Target, a Streptomyces protein (or one domain of it) annotated as containing an elongation factor G-binding protein C-terminal treble-clef zinc-finger domain: MHEPRADSRPHRSPRAESIAAQLAALTGSTPRLSVGAGRTRIETDLPPVLSDAGRHMLYATLASADDYGHEPDGGYIWVELHTRLPDPGALTSEQLQGLACAWCGARLYTCRSIGTIQLRPGLNGQLAETAELMVCSPVCATRHP

Starting design, a 72-residue minibinder: NDELAGYRIRLLKEDDDVREYSVVLRLKNEDGTYSVYRFKAYLDKKTGEVRIIVKNPEYAEKLLKIAKELLN

In silico complex, binder last:
């Protein structure tokens, strides 16, 4: 059987690009992006002075992400965006095996990871059972944020 | 806010009505030392109302004010 080819190139979602652009405009600094399976982290330097309106807009931008914070020792702010993963009960065996797209169900040829789900918790010293979910690359018509 | 030295906010759960966050705040004391506060915050998605659950009610008003600003 032919296994799908994993596309390991960094993938930047429109949501991540939008937040990075807003942060650049608000801070005057170029954000730094780190893309992983199911997560995108965006860091940018915090300017020494922001107006009250600028600070309010910055907080609104940060709050549009899933996780966010300010690293005082490094002088930067950061956000993280998490890809939402399907419930394992809603997936076919082929989707759980990474042979079909976790979003649209199509047989995969070129694919990318969106993260790992837990199929079974660890019990009695046994490790939890997990599955790495794969999706179409490039993205399919049934796209999720 | 000159007092807020650092923060970390994590979205723990979300449904149609509410977002639940884990909040960590690092506040600078008058003597230059830092205090760290960890608590849960809840944002009502329809009204924008923020509620917090803290163990020490003495600081609840201050922490709520900061959480309201950070969560919008």
């Amino acid at each position: 059987m032919h296994e799908p080819r994993a596309d390991s190139r960094p993938h930047r979602s429109p949501r991540a690009e939008s937040i990075a652009a807003q942060l650049a405009a608000l801070t005057g600094s170029t954000p730094r992006l780190s893309v992983g399976a199911g997560r995108t982290r965006i860091e940018t330097d915090l300017p020494p002075v922001l107006s009250d309106a600028g600070r309010h807009m910055l907080y609104a931008t940060l709050a549009s992400a899933d996780d966010y914070g300010h690293e005082p020792d490094g002088g930067y702010i950061w956000v993280e965006l998490h890809t939402r993963l399907p419930d394992p009960g809603a997936l076919t065996s082929e989707q759980l095996q990474g042979l079909a797209c976790a979003w649209c169900g199509a047989r995969l040829y070129t694919c990318r990871s969106i993260g790992t789900i837990q199929l079974r918790p660890g019990l009695n010293g046994q490790l939890a059972e997990t599955a790495e979910l794969m999706v179409c690359s490039p993205v399919c018509a049934t796209r999720h944020p | 806010n000159d007092e807020l030295a650092g923060y970390r906010i994590r979205l723990l759960k979300e449904d149609d009505d509410v977002r639940e966050y884990s909040v960590v705040l690092r506040l600078k004391n008058e003597d230059g030392t830092y205090s760290v506060y960890r608590f849960k915050a809840y944002l009502d998605k329809k009204t924008g109302e923020v509620r917090i659950i803290v163990k020490n009610p003495e600081y609840a008003e201050k922490l709520l004010k900061i959480a309201k600003e950070l969560l919008n």

The site combines a target strand running from D66 to E71 with a neighboring helix that carries R55, Y59 and A60. The binder's first strand pairs with the target strand through backbone hydrogen bonds, while the end of its helix rests against the target helix. All structures and outcomes here are computed, and none has been measured. Each variant is compared with the parent, the best design up to that point.

## Variant 1: R8Q, L11W, L71Q

Together, R8Q, L11W and L71Q are predicted to diminish binding. The binder shifts to another pose, with Q8 against target Q97 where R8 lay on target W78. W11 loses leucine's backbone bonds to target D66 and D67, and Q71 has no steady contact. No single mutation can be blamed.

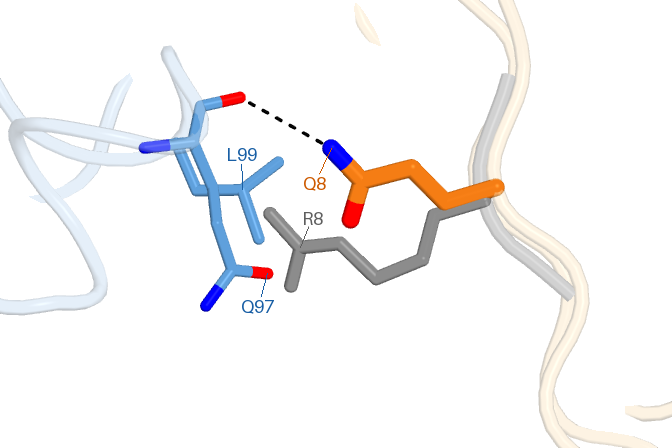
Close-up of R8Q near target Q97 and L99 (blue), with the new side chain in orange and the superimposed old one in gray. Throughout, dashed lines are the polar contacts of just the one model drawn; the description keeps to bonds found in a majority of the models.

## Variant 2: L70Y

L70Y ranks far worse. In the parent, L70 sits at the end of the binder helix, touching target Y59 and bonding to target Y68 through the backbone. With tyrosine, no reliable pose emerges, possibly because the larger ring lacks room in this parent.

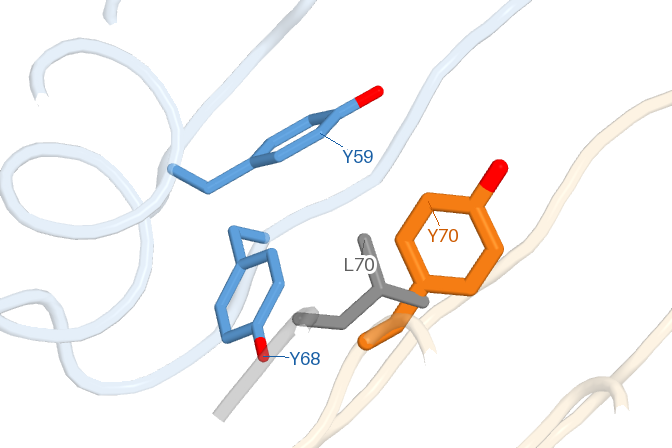
Close-up of L70Y with target Y59 and Y68.

## Variant 3: Y7H

Y7H is disfavored by the calculation. Y7, in the binder's first strand, covers target Y68, G69 and H70 and pairs with the H70 backbone. Histidine keeps none of this in the altered pose, suggesting that a smaller, polar ring suits this surface poorly.

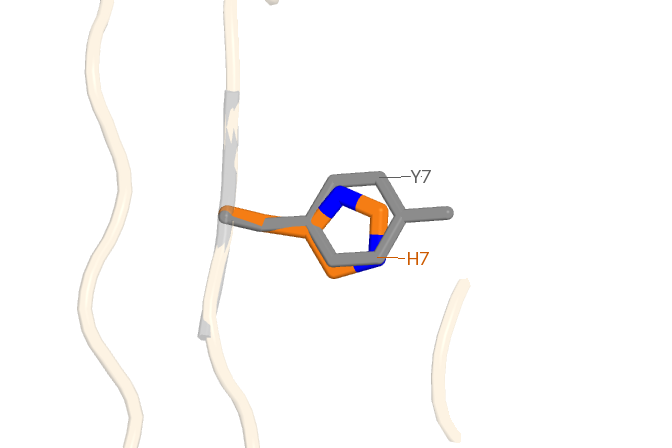
Close-up of Y7H in superimposed designs, with no target residue near enough to draw.

## Variant 4: I9L

The predicted effect of I9L is strongly negative. I9 lies against target Y68 and pairs with its backbone, whereas L9 loses both interactions as the binder moves. Isoleucine branches at the β-carbon, which favors strand geometry, so shape may matter here as much as hydrophobicity.

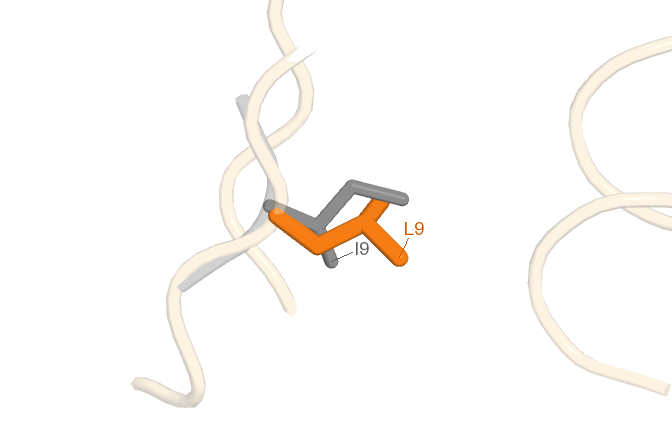
Close-up of I9L in superimposed designs, without nearby target residues.

## Variant 5: Y7I, Y21R, L70Y

The combination of Y7I, Y21R and L70Y is predicted to boost binding, and it becomes the parent. I7 stays paired with target H70 but no longer covers target Y68. Y70 keeps leucine's interactions and adds packing and a hydrogen bond with target H70. In the second strand, R21 bonds to the backbone of target A63, which Y21 only grazed.

Elsewhere, binder L4 reaches target P72 and binder R8 forms a salt bridge with target D67, although binder L11 loses some contact. Since L70Y alone was disfavored, the smaller residue at position 7 may make room for the new ring, but the mutations are not separated here.

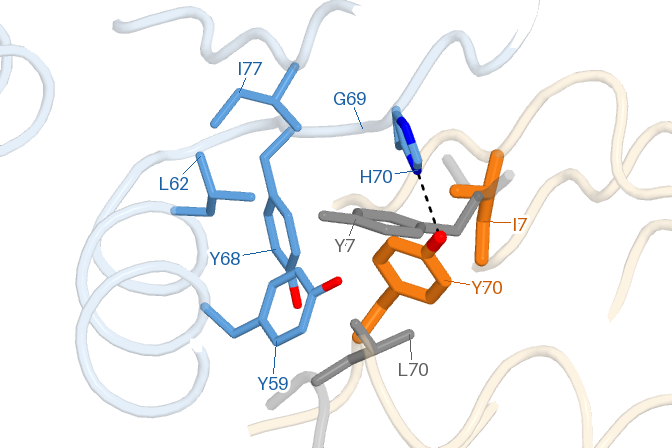
Close-up of Y7I and L70Y with target Y59, Y68, G69 and H70.

## Variant 6: R10E, E69F, Y70F

With R10E, E69F and Y70F, the design is expected to be a much weaker binder. The pose changes and all three positions leave the target. Binder R10 had a salt bridge to target D67, binder E69 one to target R55, and binder Y70 a hydrogen bond to target H70. Charge reversal, charge removal and loss of the hydroxyl could each contribute.

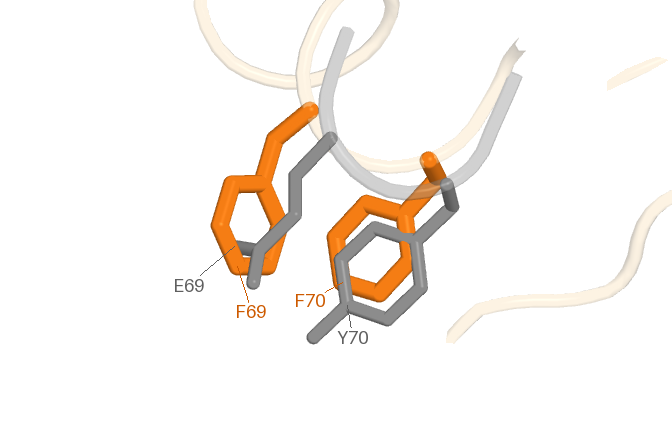
Close-up of Y70F and E69F in superimposed designs, with no target residue in range.

## Variant 7: R8N, I9R, L11F

The calculation strongly disfavors R8N, I9R and L11F together. R8 had rested on target W78 and formed salt bridges with target D67 and E80, but N8 merely brushes target Q97 in a different pose. R9 and F11 lose the pairing with target Y68 and D66, so this stretch of strand comes away.

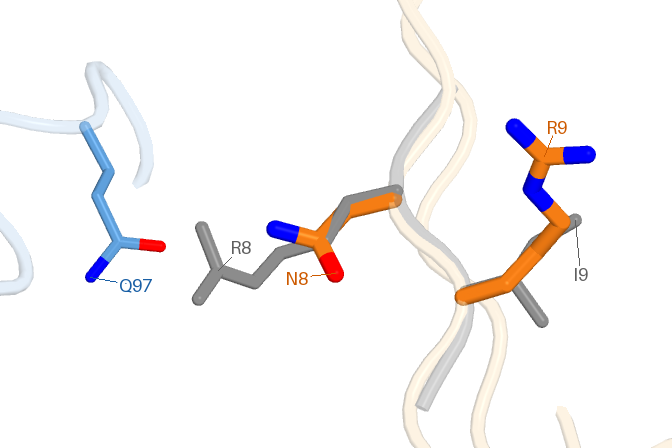
Close-up of R8N and I9R in superimposed designs, with target Q97.

## Variant 8: I7Y

Reverting position 7 with I7Y ranks far worse. Tyrosine again covers target Y68 and G69, but binder L4 leaves target P72 and binder R8 loses its bridge to target D67. As in variant 2, positions 7 and 70 both hold tyrosine, which supports the inference that the rings compete for space near target H70.

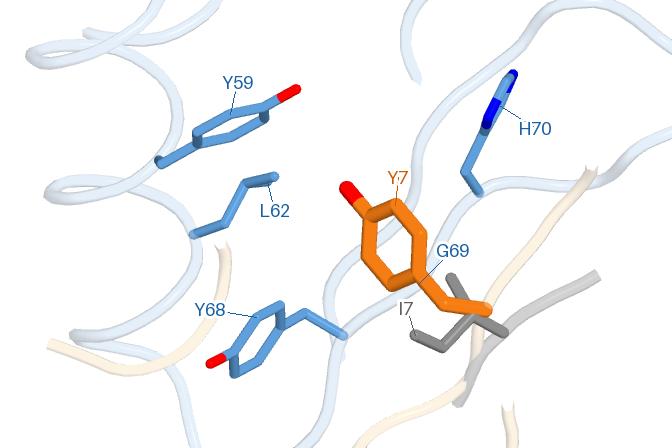
Close-up of I7Y with target Y59, Y68, G69 and H70.

## Variant 9: I7L, D31S, K65S

I7L, D31S and K65S leave predicted binding about unchanged, and the parent is retained. L7 keeps the backbone pairing with target H70 but not isoleucine's side-chain packing. Binder R8 loses its salt bridges, while binder L4 and L11 gain contact with target H70 and D66, respectively. Loop position 31 and helix position 65 have no steady target contact before or after.

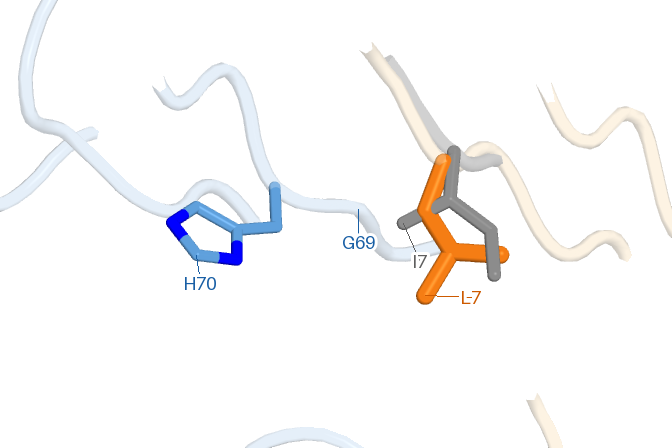
Close-up of I7L with target G69 and H70.

## Variant 10: R8P, R26K, E69Q

R8P, R26K and E69Q have a large negative predicted effect. In the new pose, P8 and Q69 are detached, and K26 touches target M134 in place of arginine's salt bridge with target E71. Proline lacks a backbone NH and distorts strands, making it a plausible cause, though an untested one.

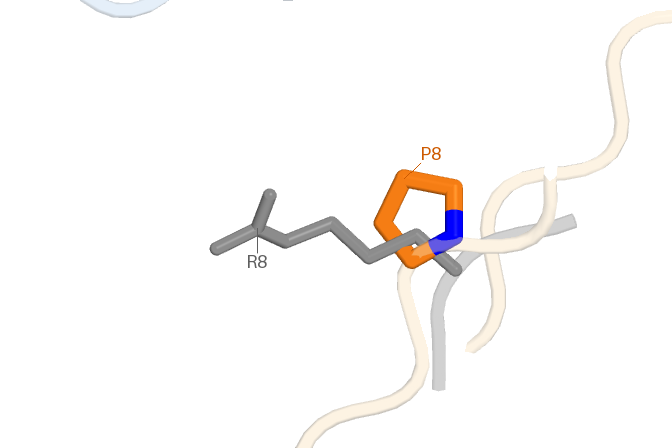
Close-up of R8P in superimposed designs, with no target residue close by.

## Variant 11: I7L

On its own, I7L is expected to give a weaker binder. As in variant 9, leucine keeps the backbone pairing but loses the packing on target H70, and the R8 salt bridges disappear. Isoleucine's shape seems the better fit, though the contacts do not explain why the accompanying serines offset this mutation earlier.

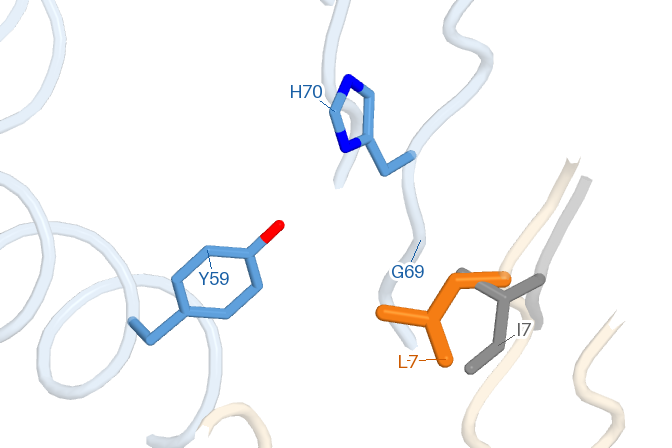
Close-up of I7L with target Y59, G69 and H70.

## Variant 12: L11R

L11R is favored by the calculation and is carried forward. L11 offered only backbone pairing with target D66. Arginine keeps this, lies against target S64, and bonds to the backbone of target A63 and S64. Helix ends expose carbonyl oxygens, which probably suit its long, positively charged hydrogen-bond donor.

Binder N72 also gains contact with target Y59 and Y68. Binder R21 gives up its bond to target A63, and binder E69 leaves target Y59.

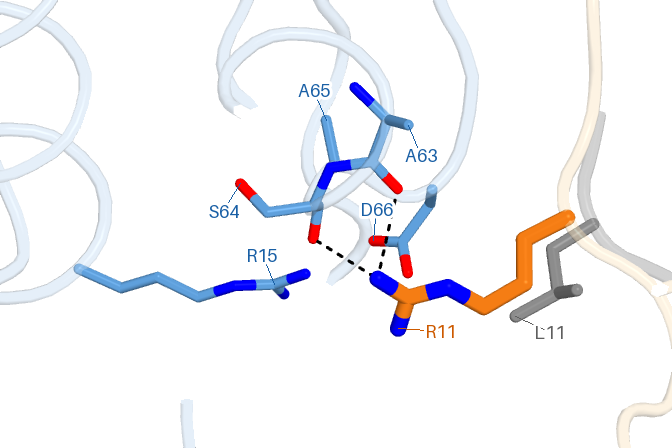
Close-up of L11R with target A63, S64, A65 and D66.

## Variant 13: Y70L

The reversion Y70L is predicted to diminish binding sharply. Y70 spans target Y59 and H70 in the parent, and with leucine the model finds no dependable pose. Leucine served alongside Y7, so the preference appears to depend on context: beside the smaller I7, it may leave a gap.

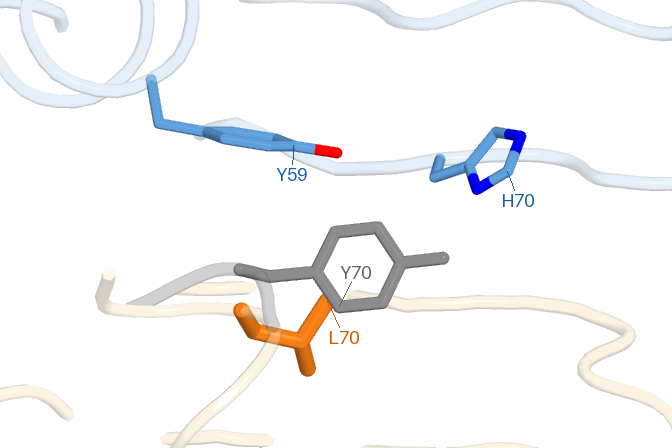
Close-up of Y70L, laid onto the parent's pose, with target Y59 and H70.

## Variant 14: I9V, R10F, L71Q

The variant carrying I9V, R10F and L71Q ranks much worse. The binder is repositioned, V9 no longer pairs with target Y68, and F10 cannot replace arginine's salt bridge to target D67. Position 71 loses only a marginal contact. Valine is also β-branched, but the other mutations prevent a verdict on it.

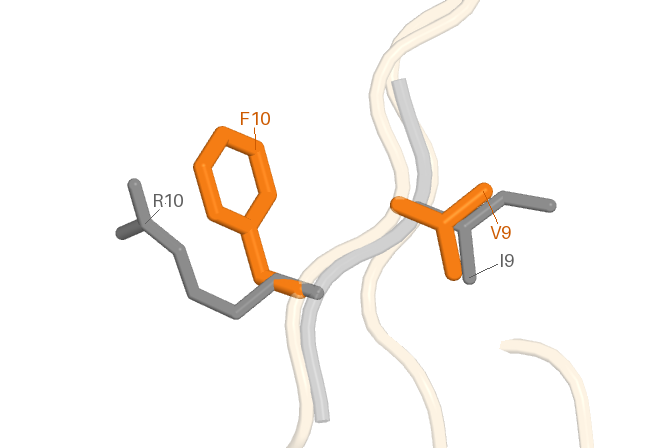
Close-up of R10F and I9V in superimposed designs, with no target residue within reach.

## Variant 15: G6P

G6P is strongly disfavored by the calculation. G6 only skims target H70, E71 and P72, yet proline changes the whole pose and makes no steady contact. Its ring probably prevents the backbone shape needed just before I7 pairs with the target.

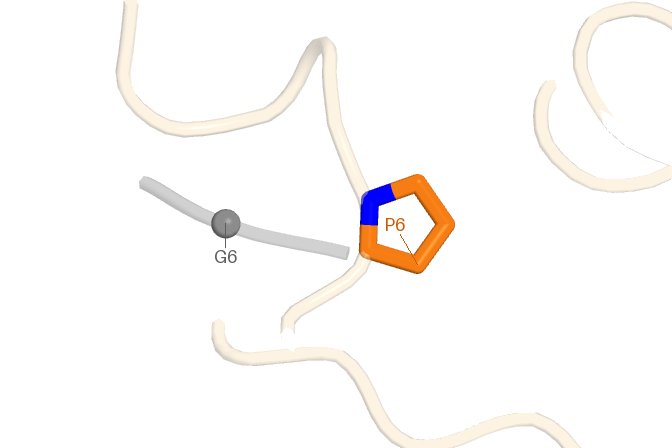
Close-up of G6P in superimposed designs, without neighboring target residues.

## Variant 16: Y70N

Y70N is expected to make a far weaker binder. Asparagine keeps the backbone bond to target Y68 and forms a hydrogen bond with target Y59. However, tyrosine's packing on Y59 and all its contact with target H70 are lost, as is the bridge from binder E69 to target R55. A small polar group apparently cannot replace the ring.

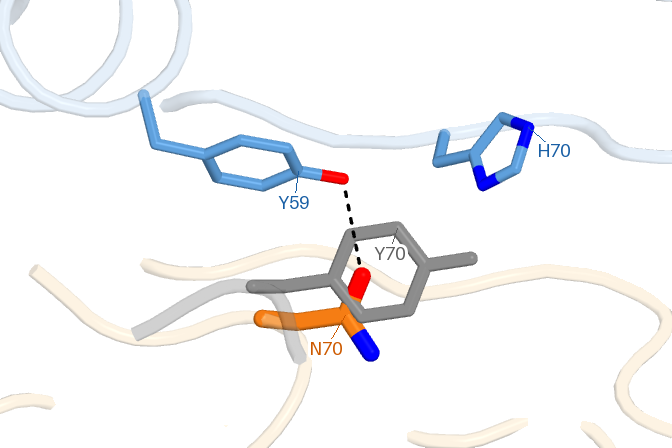
Close-up of Y70N with target Y59 and H70.

## Variant 17: R8H

The predicted effect of R8H is roughly neutral, so R8 stays. Histidine still rests on target W78 and bonds to target D67. It gives up the salt bridges to target D67 and E80 but avoids the like charge of target R41, and these changes may cancel. Binder E69 also loses its bridge to target R55.

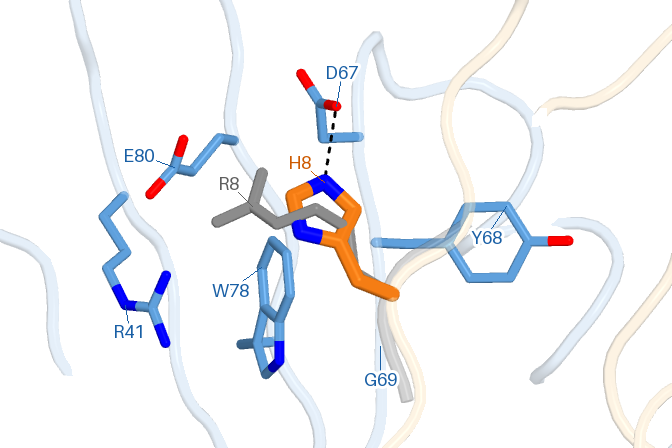
Close-up of R8H with target R41, D67, W78 and E80.

## Final design and target preferences

The best design overall is variant 12, which carries Y7I, L11R, Y21R and L70Y. It ranks far better than the start, and its predicted interface is confident.

Final sequence: NDELAGIRIRRLKEDDDVRERSVVLRLKNEDGTYSVYRFKAYLDKKTGEVRIIVKNPEYAEKLLKIAKEYLN

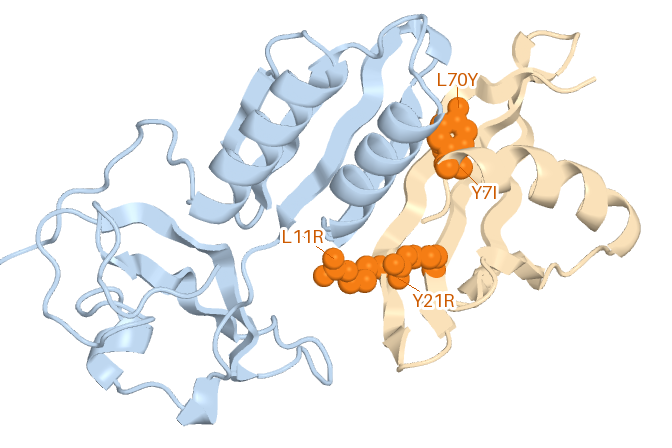
The final complex, with the target in pale blue, the binder in pale orange and the mutated side chains as orange spheres.

The predictions favor a binder strand whose positions 7, 9 and 11 pair with the backbone of target H70, Y68 and D66. Isoleucine is preferred at 7 and 9, and arginine at 11, where it reaches the end of the target helix. Position 70 favors tyrosine against target Y59 and H70, provided position 7 is compact. Position 8 accepts arginine or histidine over target W78 and D67.

Binder R10, R26 and K28 complement target D67, E71 and D73, and binder E69 faces target R55, although none of these is tested alone. The calculations argue against proline in the pairing strand, leucine at 9, tyrosine at both 7 and 70, and a smaller residue at 70 once position 7 is isoleucine.